# Designing a minibinder for a pentapeptide repeat protein

The target, a pentapeptide repeat-containing protein from Bacteroidota: MTSIYDTGFRNAAFKNCKILGVDFTRCNKYMFSFSFDNCIMDYCTFYGTKLKKTKFLQCSLKEVDFSETDLTSALFTKSDLTGAVFSKTLLEKADFKSATNISIDPEFNTLKKAKFSAFQLEGLLLKYQLDIQYDN

The starting binder, 86 residues long: MKEQLKEIGRLYFAGKISQMEVMFRILDVMEEYEIEVASFELEFFINEDGEREFEAIIYNEEGELLILTAAENGTVTVLDAEEINN

In silico complex, binder last:
Amino acid sequence: MTSIYDTGFRNAAFKNCKILGVDFTRCNKYMFSFSFDNCIMDYCTFYGTKLKKTKFLQCSLKEVDFSETDLTSALFTKSDLTGAVFSKTLLEKADFKSATNISIDPEFNTLKKAKFSAFQLEGLLLKYQLDIQYDN
Amino acid sequence: MKEQLKEIGRLYFAGKISQMEVMFRILDVMEEYEIEVASFELEFFINEDGEREFEAIIYNEEGELLILTAAENGTVTVLDAEEINN
């Protein structure tokens, strides 16, 4: 007699999937936590979704729309974020240490305790068009 | 229910639905039959015969409830909990 919507947190795992241009806002009614492993997810939108602790492992996330997404404590391990959009995104404790090509404006996103490697920090400053030179 | 799930596999390899539509259609079938889903796994791979294949595993709180397997050669199977445990 218990509805599937009364069972609480549910998990969905995707491995080696090609998920191009998908609108994940359809998934809100299912209340799944997601993990993606070795998936090509270019041009997807997660606008307005709750993705706390979601794992993106070795994924292509090119031009993904993460605007207004709750990515608190999410992992972007070895994932390519070229052109991904973060606007009004909750990224507290999100882990970008091994992600590539990040572009995240700190003025429009919540980054408290988000994790970066030092060379990724220039991705937080791109709007300023800095001439950054590294000593060899 | 099983035939509806098998049709999803056929549609995928006929090029009629995307990989992600495989997930959405499986979940729609689960909802239609009021099946409780605790977790869901979907994997696409190249099998031992060199053919494209996918496997979708539906879990309830007791374990594996359903396994849908579909291969490029047209083989599509659905195993329920009894068949999985035997």

The binder's first strand pairs with the target's backbone at Asn11, Ala13 and Lys15. Its second helix lies across a largely hydrophobic patch that includes target Phe14, Val22, Tyr30 and Phe32, with Lys18 and Lys29 at the margins.

All structures and outcomes here come from computation, and no affinity has been measured. Each variant is built on the running best and compared with it.

## 1. What does Glu43Tyr do?

Binder Glu43, in the first strand, rests against target Lys15. The variant ranks worse and yields no reliable pose. Losing a negative charge beside the lysine is a plausible cause.

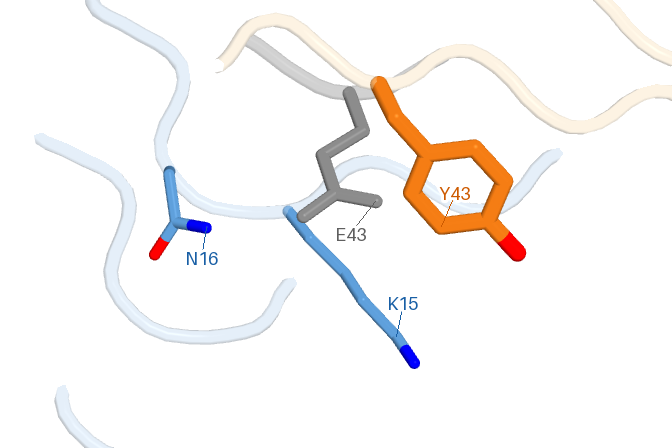
Glu43Tyr near target Lys15 and Asn16, with the old side chain gray, the new one orange and target residues blue. Each close-up shows one of several predicted models, with close polar atoms joined by dashes; the discussion ignores those that don't recur across predictions.

## 2. How does Glu36Thr/Ala38Tyr fare?

The binder's loop residue Glu36 has no consistent partner, while Ala38 pairs its backbone with target Asn11. Together the edits are predicted to be deleterious. The binder cannot be placed with confidence, so neither edit can be singled out.

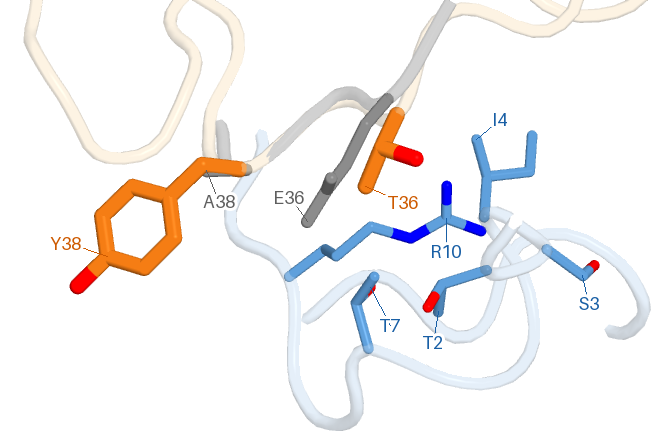
Glu36Thr/Ala38Tyr laid onto the earlier design's pose, near target Ile4, Thr7 and Arg10.

## 3. What follows from Met23Glu?

Met23, on the binder's second helix, sits against target Phe14. Predicted binding is greatly reduced, and no dependable pose emerges. Burying a carboxylate on this hydrophobic patch would probably cost hydration with little in return.

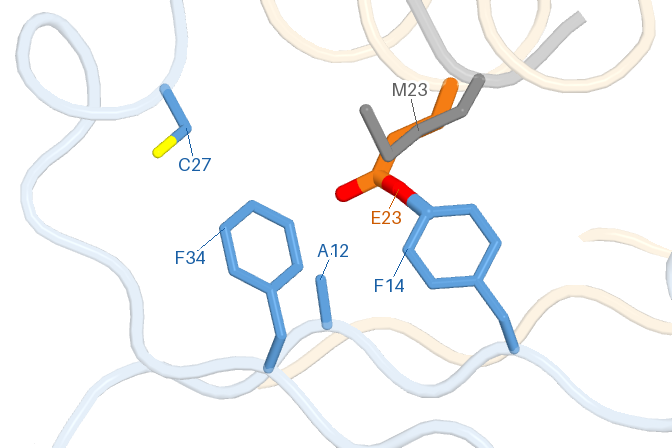
Met23Glu with target Ala12, Phe14, Cys27 and Phe34.

## 4. What happens with Leu42Lys?

Binder Leu42 pairs its backbone with target Ala13 and Lys15, and its side chain meets Phe14 and Cys17. The edit is predicted to be neutral. Lysine keeps the pairing and the Phe14 contact but loses Cys17, and binder Gln19 lets go of target Lys18. The long hydrocarbon stem of lysine may stand in for leucine.

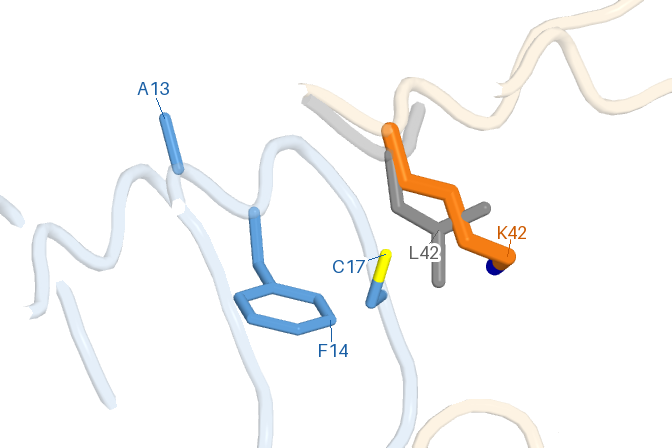
Leu42Lys with target Ala13, Phe14 and Cys17.

## 5. What comes of Ser39Asn?

Ser39, in the binder's first strand, lies against target Asn11. Predicted binding is essentially unchanged. The asparagine only grazes target Phe9, and the pose shifts, with the binder's helix trading some contacts for others. Those gains and losses may cancel. The starting design remains the running best.

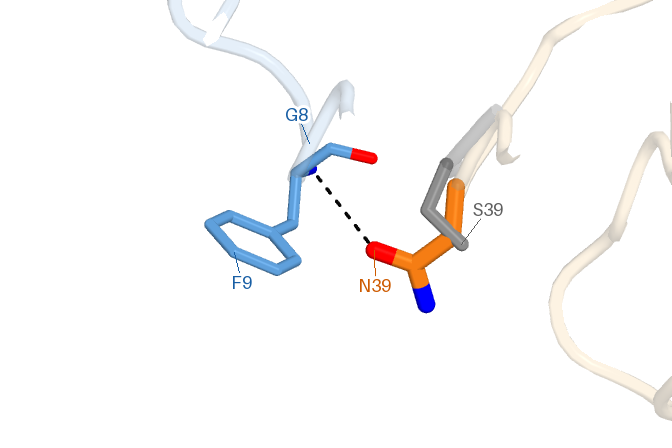
Ser39Asn near target Gly8 and Phe9, with the old binder laid onto the new pose.

## 6. What is the effect of Ala38Lys?

Binder Ala38 meets target Asn11 through backbone hydrogen bonding. The variant ranks about the same. Lysine preserves that pairing and adds no contact, suggesting that the main chain does the work here.

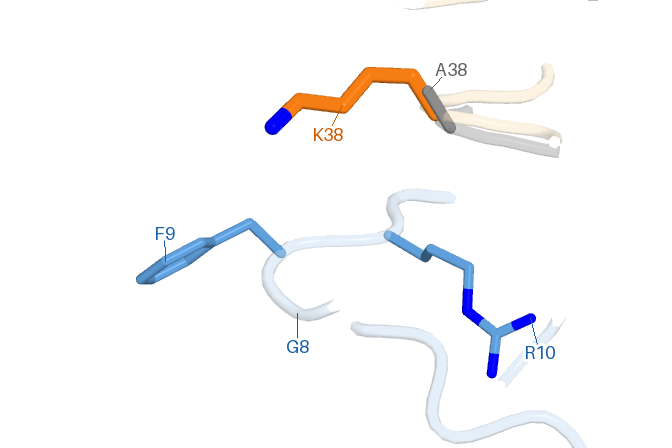
Ala38Lys near target Gly8, Phe9 and Arg10.

## 7. How does Phe24Ile/Glu31Gln compare?

On the binder's helix, Phe24 covers target Val22, Arg26 and Cys27, and Glu31 forms a salt bridge with target Lys29. The pair is predicted to weaken binding, and the pose becomes uncertain. An aromatic ring and a charge disappear together, and either loss could matter.

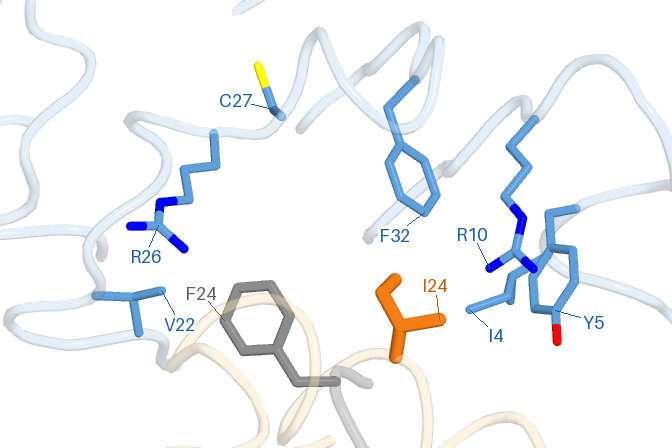
Phe24Ile, one edit of the pair, near target Val22, Arg26, Cys27 and Phe32.

## 8. What does Gln19Glu/Met20Ala do?

In the binder's helix, Gln19 touches target Cys17 and Lys18 and hydrogen-bonds to the Lys18 backbone. Binder Met20 reaches target Phe14, Ile19, Val22 and Phe24. Predicted binding is improved, and this variant becomes the running best.

Glu19 keeps its hold on target Lys18, while Ala20 only brushes the target. An acid may suit the nearby lysine, or the smaller alanine may let the helix settle, but the effects cannot be separated.

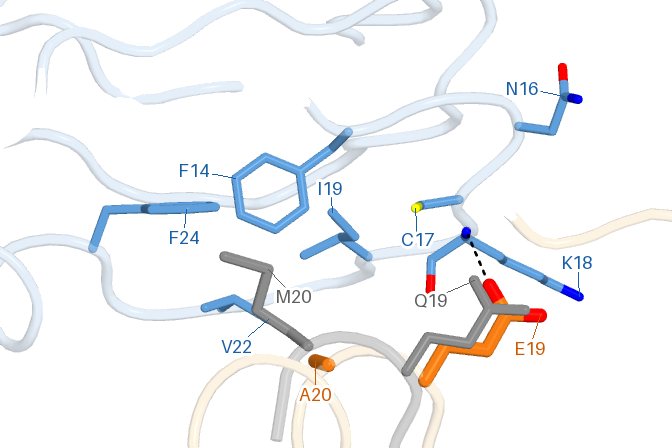
Gln19Glu/Met20Ala with target Phe14, Cys17, Lys18, Ile19, Val22 and Phe24.

## 9. Where does Phe24Val/Leu42Lys lead?

Binder Phe24 lies over target Val22, Arg26 and Cys27, and binder Leu42 against target Phe14 and Cys17. This variant ranks worse. Valine scarcely reaches target Cys27 and Tyr30, lysine again loses Cys17, and binder Glu19 loses its hydrogen bond. Since Leu42Lys alone is neutral in the starting design, the missing ring is the likelier cause.

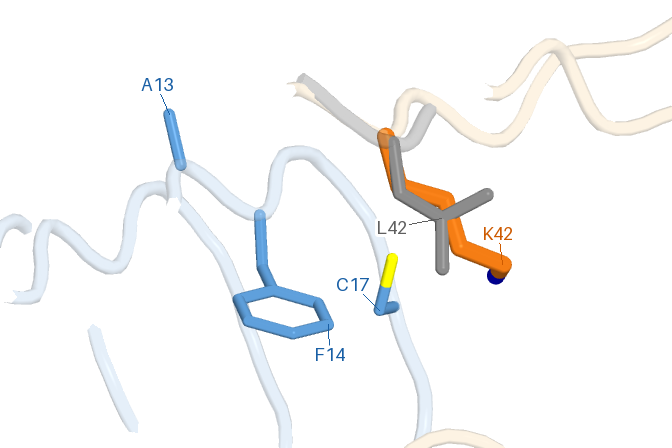
Leu42Lys, one edit of the pair, with target Ala13, Phe14 and Cys17.

## 10. What happens with Glu19Trp/Ala38Tyr?

Binder Glu19 hydrogen-bonds to the backbone of target Lys18, and binder Ala38 pairs with target Asn11. The combination is predicted to diminish binding. Tryptophan spreads over target Phe14, Cys17, Ile19 and Val22 but gives up the hydrogen bond, while tyrosine keeps the strand pairing. The extra packing may not repay the lost polar contact, though Ala38Tyr, also present in variant 2, could share the blame.

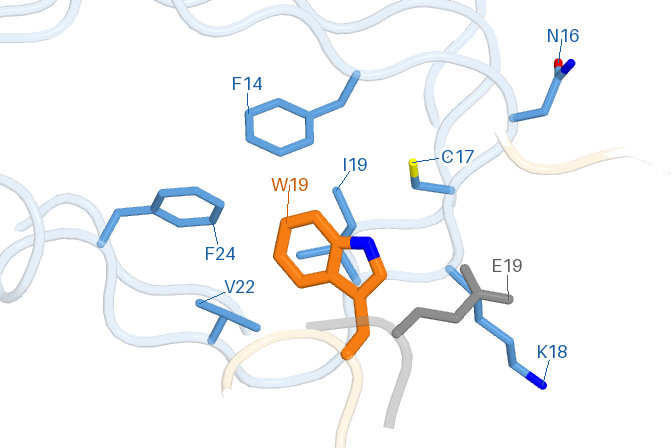
Glu19Trp, one edit of the pair, with target Phe14, Cys17, Lys18, Ile19 and Val22.

## 11. How does Ala20Glu/Glu43Leu fare?

Binder Ala20 skims target Lys18, Ile19 and Val22, and binder Glu43 leans on target Lys15. Predicted binding is reduced. The new glutamate presses on target Ile19 and Val22, and the leucine on Lys15 and Asn16. A charge now meets hydrophobic side chains while the lysine loses an acidic neighbor, and either mismatch could be responsible.

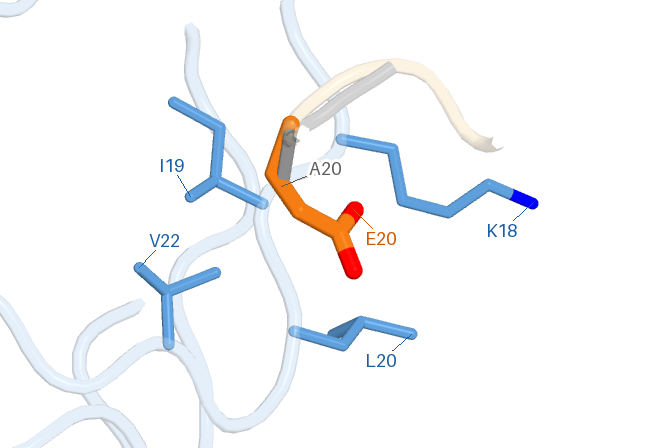
Ala20Glu, one edit of the pair, with target Lys18, Ile19, Leu20 and Val22.

## 12. What follows from Glu19Asp?

Binder Glu19 touches target Lys18 and hydrogen-bonds to its backbone. Shortening it by one carbon is predicted to strengthen binding greatly, giving a new running best.

Aspartate makes the same contacts. Farther away, binder Glu36 and Glu61 gain salt bridges to target Arg10, while binder Asp28 loses its hydrogen bond to target Tyr30. The shorter side chain may seat the binder more favorably, but its own contacts do not explain so large a gain.

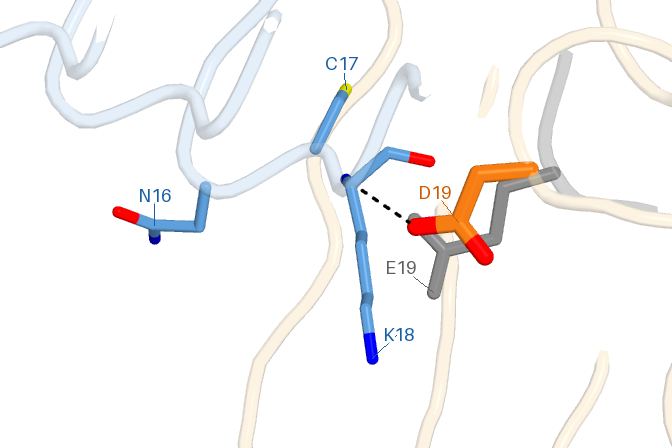
Glu19Asp with target Asn16, Cys17 and Lys18.

## 13. What comes of Ala38Pro?

Ala38 begins the binder's first strand, paired with target Asn11. The variant ranks far worse. Hydrogen bonding to Asn11 survives, but binder Val37 leaves target Phe32 and binder Glu61 loses target Arg10. Proline restricts the backbone and lacks an amide hydrogen, so it may distort the start of the strand in a way that lysine does not.

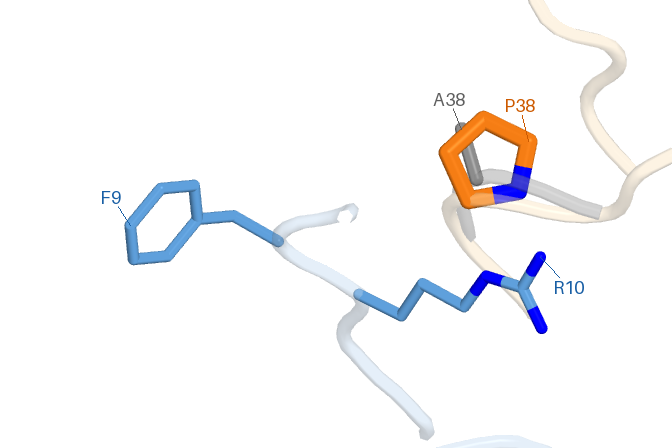
Ala38Pro near target Phe9 and Arg10.

## 14. What is the effect of Leu42Ala?

Binder Leu42 combines strand pairing with side-chain packing against target Phe14 and Cys17. The edit is predicted to be strongly deleterious. Alanine keeps the backbone hydrogen bonds but reaches neither residue. Given the neutral result with lysine, this position seems to need enough length to meet Phe14.

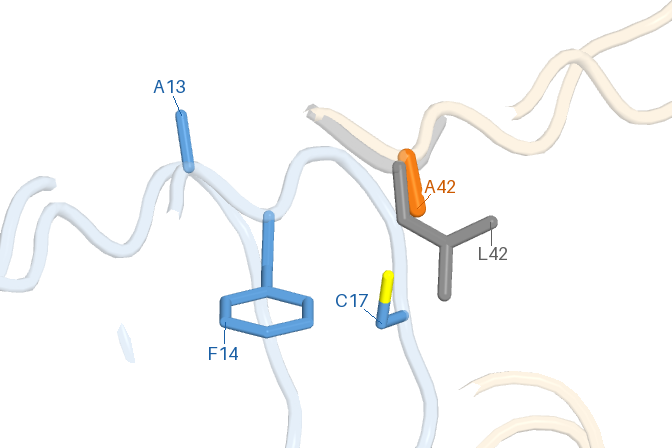
Leu42Ala with target Ala13, Phe14 and Cys17.

## 15. What does Glu31Gln do on its own?

Binder Glu31 forms a salt bridge with target Lys29. Predicted binding is reduced. Glutamine makes only glancing contact with target Lys29 and Tyr30. Binder Asp28 takes over the lysine, but the bridges to target Arg10 vanish. Because glutamine is nearly the same shape as glutamate, the charge is probably what matters.

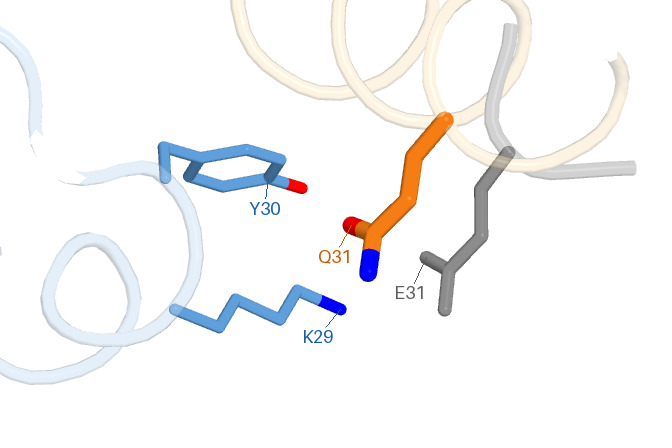
Glu31Gln with target Lys29 and Tyr30.

## 16. How does Phe24Leu compare?

The ring of binder Phe24 spans target Val22, Arg26 and Cys27. This edit is predicted to weaken binding. Leucine just reaches Arg26, and although new contacts appear along the helix, binder Glu36 loses target Arg10. In line with the isoleucine and valine variants, a smaller aliphatic side chain seems unable to cover this surface.

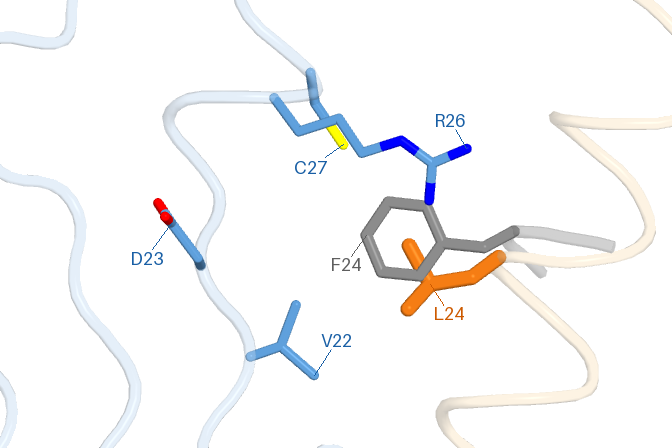
Phe24Leu with target Val22, Asp23, Arg26 and Cys27.

## 17. What happens with Met23Phe?

Binder Met23 lies against target Phe14. The edit is predicted to boost binding and joins the running best. Phenylalanine contacts target Ala12, Phe14 and Phe32, while binder Phe40 gives up its packing against Ala12 and Phe14. The rigid ring probably fills this hydrophobic patch better than methionine, consistent with the poor showing of glutamate here.

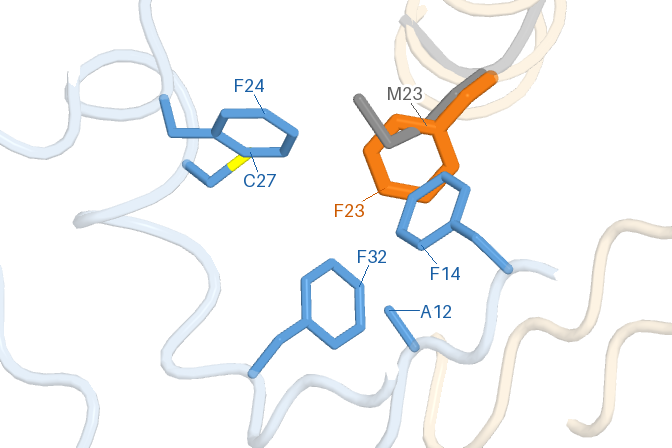
Met23Phe with target Ala12, Phe14, Phe24, Cys27 and Phe32.

## 18. Where does Asp19Glu/Phe40Ile lead?

Binder Asp19 hydrogen-bonds to the backbone of target Lys18, and binder Phe40 pairs with target Asn11 and Ala13. The variant ranks worse and is set aside. Both positions keep their contacts, but the salt bridge to target Lys29 is lost, as is some packing on target Phe32 and Asn16. Undoing the edit of variant 12 is a likely contributor, leaving the effect of Phe40Ile unresolved.

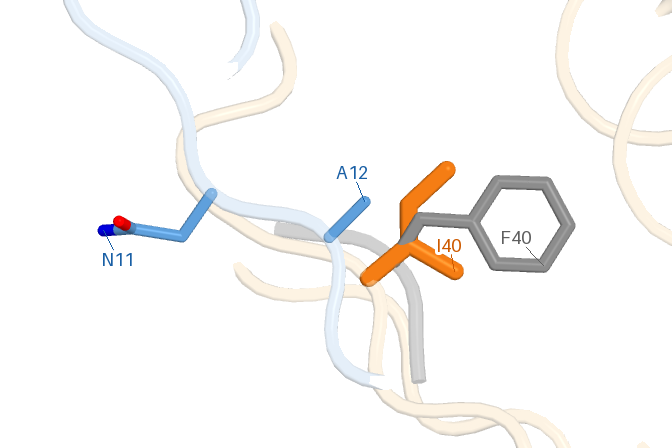
Phe40Ile, one edit of the pair, with target Asn11 and Ala12.

## What does this target want from a binder?

The overall best is variant 17, which carries Gln19Asp/Met20Ala/Met23Phe relative to the start. It ranks far better than the starting design, and its interface is predicted with confidence.

Its sequence: MKEQLKEIGRLYFAGKISDAEVFFRILDVMEEYEIEVASFELEFFINEDGEREFEAIIYNEEGELLILTAAENGTVTVLDAEEINN

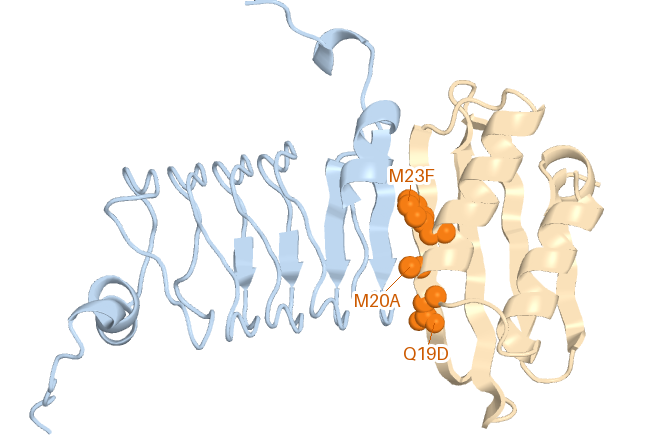
The final complex, with the target pale blue, the binder pale orange and side chains that differ from the start as orange spheres.

The predictions favor a paired strand beside a hydrophobic helix face. Binder positions 38, 40, 42 and 44 supply backbone hydrogen bonds to target Asn11, Ala13 and Lys15. Binder position 42 also needs a side chain long enough to reach target Phe14. Phenylalanine is preferred at binder positions 23 and 24, while binder Leu27 and Val37, never varied, cover target Phe32.

Around this core, the predictions favor acids facing the target's basic residues: a short aspartate at binder position 19 by Lys18, and glutamate at 31 for Lys29 and at 43 for Lys15. Binder Glu36 and Glu61 bridge to target Arg10, though neither is tested alone. Alanine serves at binder position 20, but its separate contribution is unknown.

On the binder, the predictions argue most strongly against an acid at 23, proline at 38 and alanine at 42. They also disfavor smaller aliphatic residues at 24 and loss of the negative charge at 31 or 43.